# Mutating a minibinder against pullulanase

The target is pullulanase from Savagea.

Target sequence: MEIQLKEIERIEDPTGILAGVREEVHFVVRFEDEEDELYRADGIGVRLLIHVDEQAILAHFIYETADGAILQYELDEDELQALYEHYAQNK

Starting binder: NSSSGSGSAAAFMAALEKAILLIRRAPKDGSESILREAERLLRENPEIEEYAGYWLSYYRRKYQ

Predicted structure:
């Protein structure tokens, strides 16, 4: 799995009810196995919601980079961990 | 309004956090797919609607 970090953005909580600082992280990810259902030549988009203080991924979604359509799959735990480690090294 | 069973507390928070992520992104990207997914999460998880509705209204006004 090839990972490109594109952007990290601090999230504003308009309600003030969510504890801690959250960030949205944008990746483009390319799977190496061309038979993978998530394989795209140009990769797929991934956005994570991160709880900075808890060092945890709270949510994510993946999408087609060409038109922004959400993919109805979820990344597995190992894939999410790899993304978190990449984010942690570049924050 | 009784909470869902004990095994669904983590599912409740995951749905809420995912709804927040989608609601925040949908107006910035203008993607109908993202907005439809957020609406689906609210329909399938009515207990989060109260909290996510505040976020939806806020981001709708902010990005209009």
């Amino acid at each position: 799995m090839e990972i490109q970090l594109k952007e990290i953005e601090r999230i504003e909580d308009p309600t003030g009810i969510l504890a801690g600082v959250r960030e949205e992280v944008h990746f483009v990810v390319r799977f190496e196995d061309e038979e993978d259902e998530l394989y795209r030549a140009d990769g797929i988009g991934v956005r994570l919601l991160i709880h900075v203080d808890e060092q945890a991924i709270l949510a994510h979604f993946i999408y087609e980079t060409a038109d922004g359509a959400i993919l109805q799959y979820e990344l597995d735990e190992d894939e999410l961990q790899a993304l978190y480690e990449h984010y942690a090294q570049n924050k | 309004n009784s909470s869902s069973g004990s095994g669904s507390a983590a599912a409740f928070m995951a749905a809420l956090e995912k709804a927040i992520l989608l609601i925040r992104r949908a107006p910035k990207d203008g993607s109908e797919s993202i907005l439809r997914e957020a609406e689906r999460l609210l329909r399938e998880n009515p207990e989060i609607e109260e909290y996510a509705g505040y976020w939806l209204s806020y981001y709708r006004r902010k990005y209009q």

All structures and binding outcomes here are computational estimates, and none has been measured.

## Tyrosine in place of Leu21, glutamine in place of Asp29

Are these binder mutations an upgrade or a downgrade for binding?

Prediction: A downgrade. Leu21, in the binder's first helix, nestles against target strand residues including Leu49, Ala59 and Phe61. Tyrosine's hydroxyl may suit this greasy patch poorly, but the candidate cannot be placed reliably, and neither mutation is isolated. The starting binder remains the working design, which changes only when a candidate improves on it.

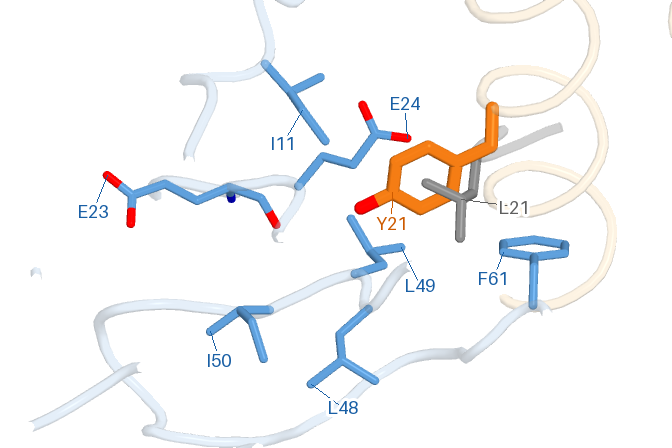
Tyrosine (new, orange) in place of Leu21 (old, gray), with target residues in blue, including Leu49 and Phe61. Each close-up shows one of several predicted models, with close polar atoms joined by dashes; only those that persist from model to model count as bonds in the text.

## Phenylalanine in place of Leu21

Is this candidate expected to keep, gain or lose binding?

Prediction: Likely to keep it. Phenylalanine retains leucine's contacts and adds target Arg47, while binder Glu17 loses touch with target Leu49. The patch seems to accept a nonpolar ring without rewarding it.

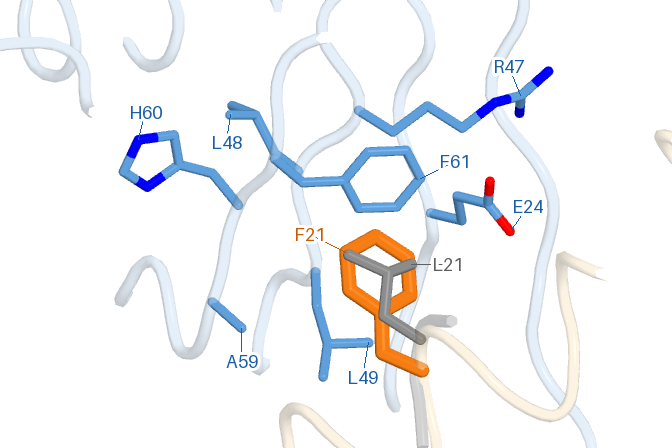
Phenylalanine in place of Leu21, with target Arg47, Leu49 and Phe61.

## Aspartate in place of Arg25, histidine in place of Ser31

What happens to binding with this pair?

Prediction: It gets much weaker. Binder Arg25 forms salt bridges with target Glu9 and Glu24, and binder loop residue Ser31 hydrogen-bonds to the backbone of target Gly68. No dependable complex emerges. Aspartate probably repels the glutamates, though histidine may contribute.

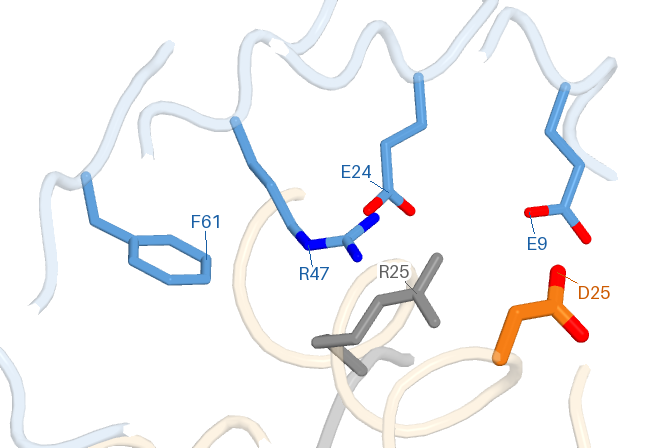
Aspartate in place of Arg25, overlaid on the earlier pose, with target Glu9 and Glu24.

## Valine in place of Glu17, leucine in place of Glu37

Should this combination be avoided?

Prediction: Yes, binding drops sharply. Binder Glu17 pairs with target Arg22, and binder Glu37 hydrogen-bonds to target Gln72. Nonpolar replacements can make neither bond, a plausible cause, although their own contacts are uncertain.

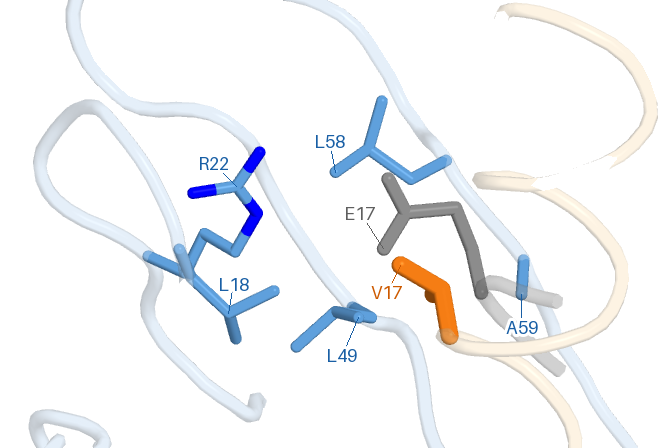
Valine in place of Glu17, with target Arg22, Leu49 and Leu58.

## Leucine in place of Ile34, arginine in place of Leu35

Will these mutations let the binder engage the target more strongly?

Prediction: Yes, more strongly. In the binder's second helix, Ile34 rests on target Ile70, and leucine, branching farther from the backbone, also reaches target Phe61. Position 35 has no lasting contact before or after. The extra packing may explain the gain, but neither mutation is tested alone. Both enter the working design.

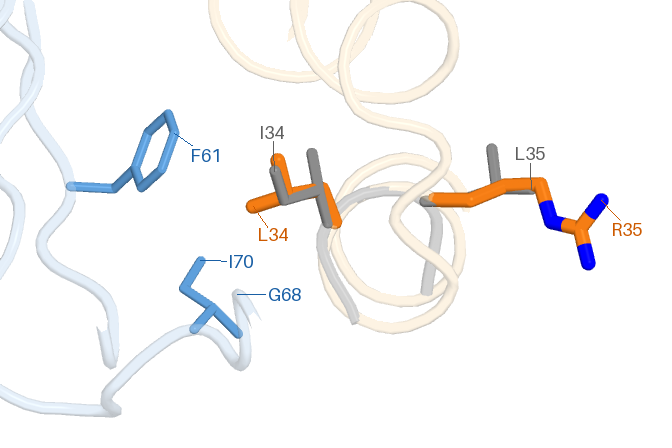
Leucine in place of Ile34 and arginine in place of Leu35, with target Phe61 and Ile70.

## Asparagine in place of Arg24, tryptophan in place of Arg25

For binding, is this candidate an upgrade or a downgrade?

Prediction: A large downgrade. Both first-helix arginines form salt bridges with target Glu9 and Glu24. Neutral replacements presumably forfeit that attraction, and the binder's placement becomes uncertain.

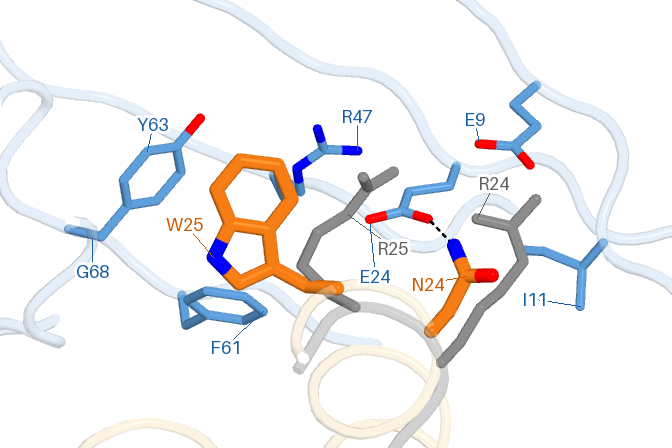
Asparagine in place of Arg24 and tryptophan in place of Arg25, with target Glu9 and Glu24.

## Tryptophan in place of Arg25

Is this mutation alone expected to keep, gain or lose binding?

Prediction: Likely to lose a great deal. Even with binder Arg24 intact, no convincing complex forms. Aromatic bulk apparently cannot replace a positive charge facing the target's glutamates.

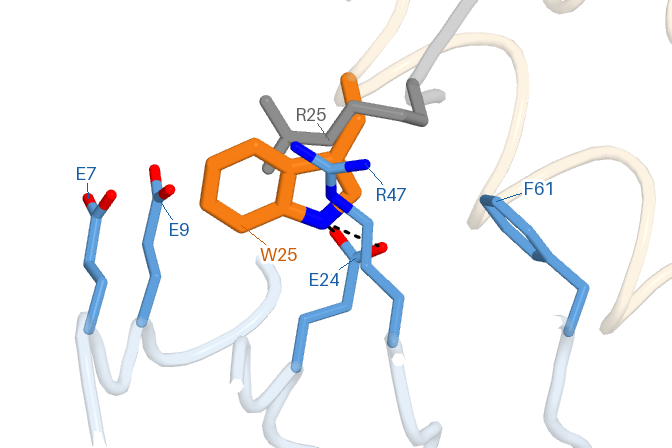
Tryptophan in place of Arg25, with target Glu9, Glu24 and Arg47.

## Tyrosine in place of Trp55

What happens to binding if we choose tyrosine here?

Prediction: It is roughly unchanged. Trp55, in the binder's third helix, covers target loop residues Ile11 through Thr15, plus Leu18. The smaller tyrosine touches target Thr15, Ile17 and Leu18, which seems sufficient. The working design keeps tryptophan.

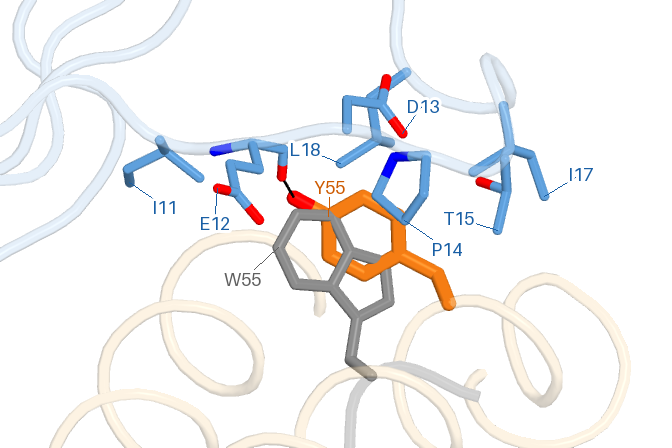
Tyrosine in place of Trp55, with target Pro14, Thr15, Ile17 and Leu18.

## Threonine in place of Ile20

Should threonine be avoided here?

Prediction: Yes, binding drops. Both side chains only graze target Leu18, and binder Leu16 and Trp55 even gain contacts, so the contacts do not explain the loss. Threonine may support the first helix less well.

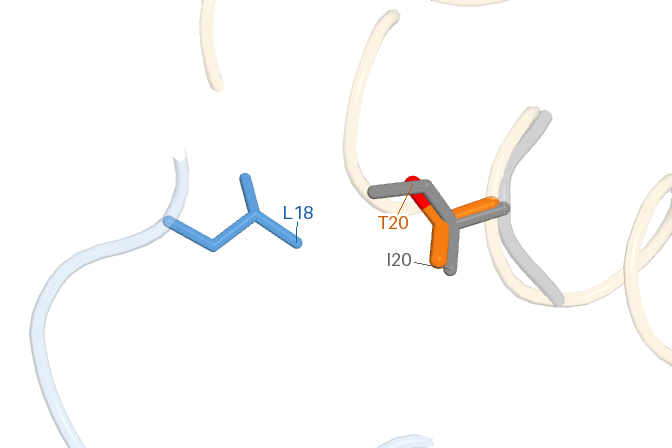
Threonine in place of Ile20, with target Leu18.

## Lysine in place of Met13

Will lysine let the binder hold the target more strongly?

Prediction: No, about as strongly. Binder Met13 merely brushes target Leu18, and lysine finds no regular partner, suggesting a peripheral position. Methionine stays.

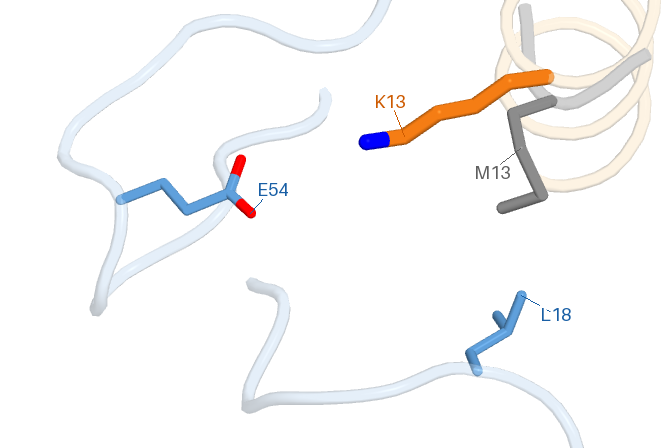
Lysine in place of Met13, with target Leu18 and Glu54.

## Lysine in place of Leu21, tyrosine in place of Leu22

Is this pair an upgrade or a downgrade for binding?

Prediction: A severe downgrade. Both binder leucines lie against target Phe61, and the candidate has no trustworthy bound arrangement. Burying lysine's charge in the hydrophobic patch is a likely cost, though tyrosine's share is unknown.

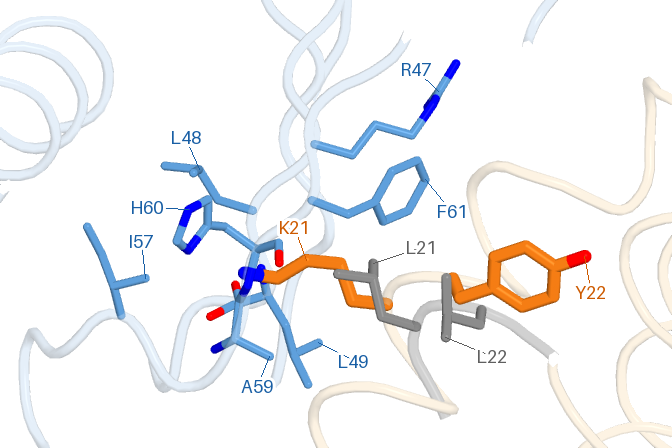
Lysine in place of Leu21 and tyrosine in place of Leu22, overlaid on the earlier pose, with target Leu49 and Phe61.

## Proline in place of Tyr51

Should we expect this candidate to keep, gain or lose binding?

Prediction: Likely to gain it. Binder Tyr51 leans on target Ile17, whereas proline makes no persistent contact, leaving the gain unexplained by contacts. Its rigid ring might help shape the start of the third helix. Proline joins the working design.

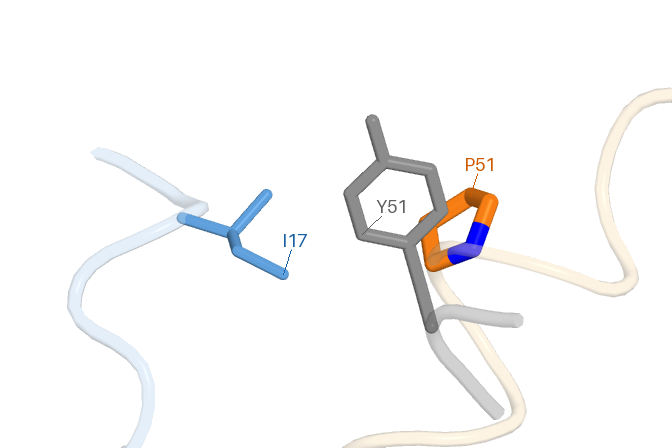
Proline in place of Tyr51, with target Ile17.

## Glutamate in place of Arg24

What happens to binding if we go with glutamate?

Prediction: It becomes far weaker. Binder Arg24 pairs with target Glu9 and Glu24 and touches target Ile11. Reversing its charge probably turns attraction into repulsion, and the candidate cannot be positioned with confidence.

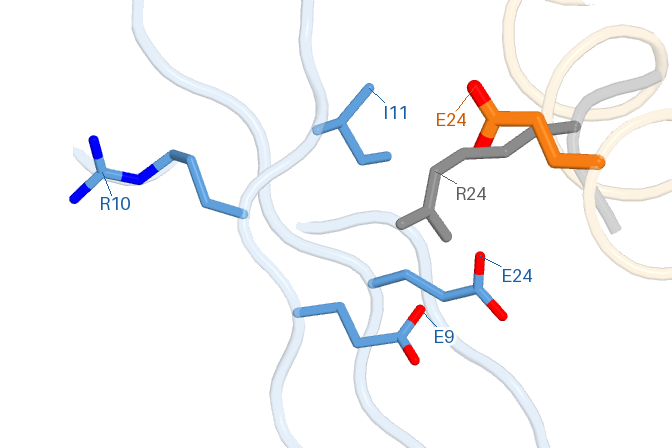
Glutamate in place of Arg24, overlaid on the earlier pose, with target Glu9, Ile11 and Glu24.

## Glycine in place of Ser6, aspartate in place of Glu17

Should these mutations be avoided?

Prediction: No, they boost binding greatly. Aspartate keeps the salt bridge to target Arg22 and the packing against target Leu49 and Leu58. Binder loop position 6 has no stable contact either way. Binder Leu16 gains target Ile17 and Leu18, and binder Ile20 gains target Ile11, while some other contacts lapse. The shorter acid may reseat the first helix, but its effect is not isolated. The working design takes both mutations.

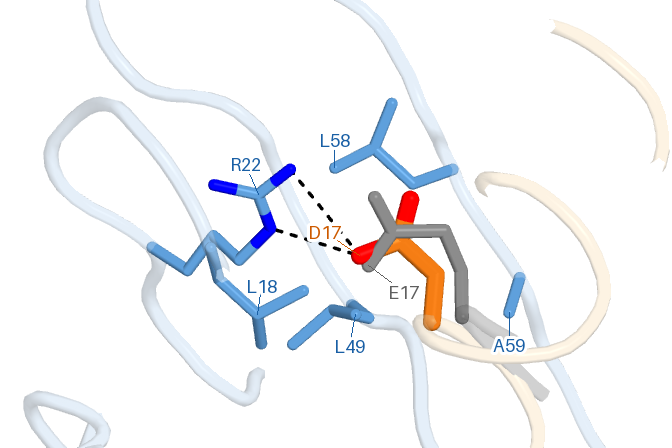
Aspartate in place of Glu17, with target Arg22, Leu49 and Leu58.

## Leucine in place of Trp55, aspartate in place of Ser57

Will this pair let the binder engage more strongly?

Prediction: No, far less strongly. Binder Trp55 now hydrogen-bonds to target Asp13 and spreads across that loop, while leucine reaches only target Thr15. Binder position 57 remains without a steady partner. Either the lost coverage or the new charge could matter.

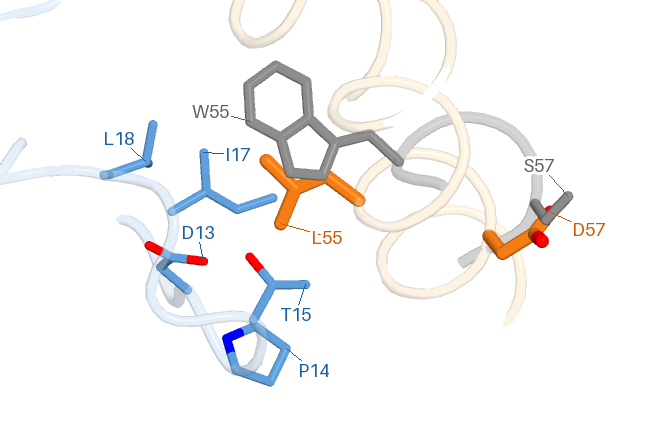
Leucine in place of Trp55 and aspartate in place of Ser57, with target Asp13, Pro14 and Thr15.

## Glutamine in place of Gly53

For binding, is glutamine an upgrade or a downgrade?

Prediction: A large downgrade. Neither residue contacts the target consistently, so direct contacts offer no explanation. Elsewhere, binder Glu37 loses its hydrogen bond to target Gln72, and binder Tyr58 gains one to target Glu12. Perhaps the added side chain disturbs how the helices fit together.

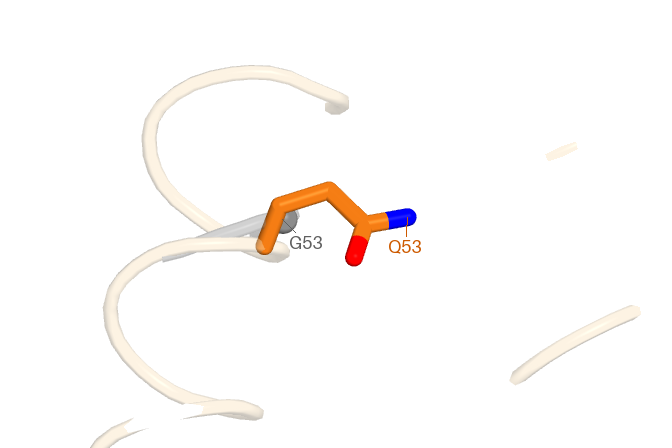
Glutamine in place of Gly53, with no target residue near enough to draw.

## Valine in place of Pro27, leucine in place of Trp55

Is this candidate expected to keep, gain or lose binding?

Prediction: Likely to keep it. Leucine touches only target Pro14 and Thr15, and binder position 27 has no lasting contact with either side chain. Tryptophan therefore seems dispensable here. The earlier loss with leucine may stem from binder Asp57, or valine may compensate in this candidate. Neither mutation is adopted.

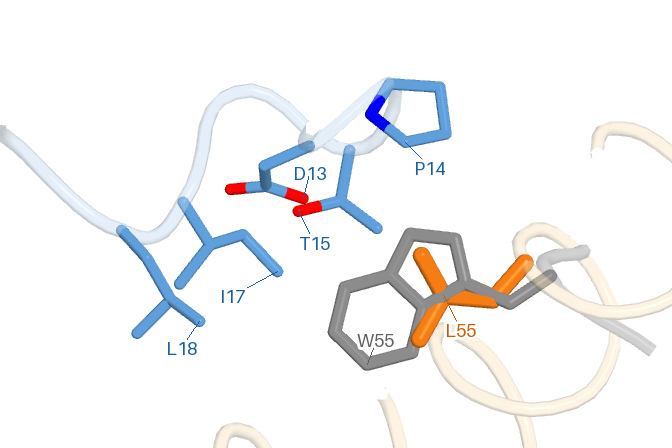
Leucine in place of Trp55, with target Asp13, Pro14 and Thr15.

## The final design

The best design is predicted to bind far better than the start, with a confidently modelled interface. It carries glycine in place of Ser6, aspartate in place of Glu17, leucine in place of Ile34, arginine in place of Leu35 and proline in place of Tyr51.

Final sequence: NSSSGGGSAAAFMAALDKAILLIRRAPKDGSESLRREAERLLRENPEIEEPAGYWLSYYRRKYQ

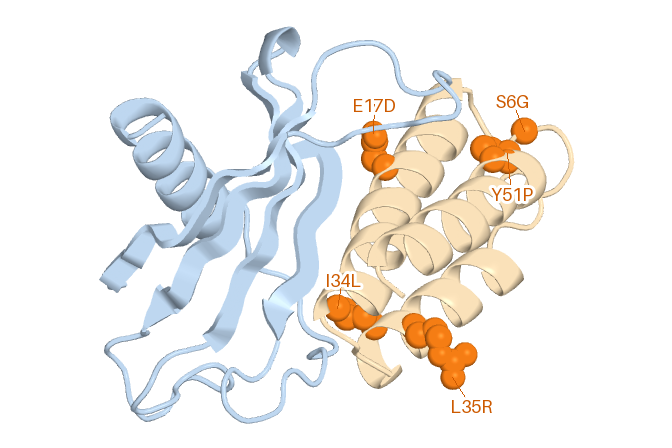
The final complex, with the target pale blue, the binder pale orange and side chains that differ from the start as orange spheres.

## What this target wants from a binder

The predictions favor arginines at binder positions 24 and 25, facing target Glu9 and Glu24, and an acid at binder position 17, facing target Arg22. Aspartate does best there, in company with binder Gly6.

They also favor nonpolar packing: leucine or phenylalanine at binder position 21 against the target's strands, isoleucine at 20, and leucine at 34, introduced with binder Arg35, against target Phe61 and Ile70. Along the target's loop, binder position 55 accepts tryptophan or tyrosine, and leucine in one combination, while proline is preferred to tyrosine at 51.

They argue against removing or reversing the key charges, and against threonine at binder position 20 or glutamine at 53. Paired mutations give less certain warnings against lysine or tyrosine at 21, leucine at 37 and aspartate at 57.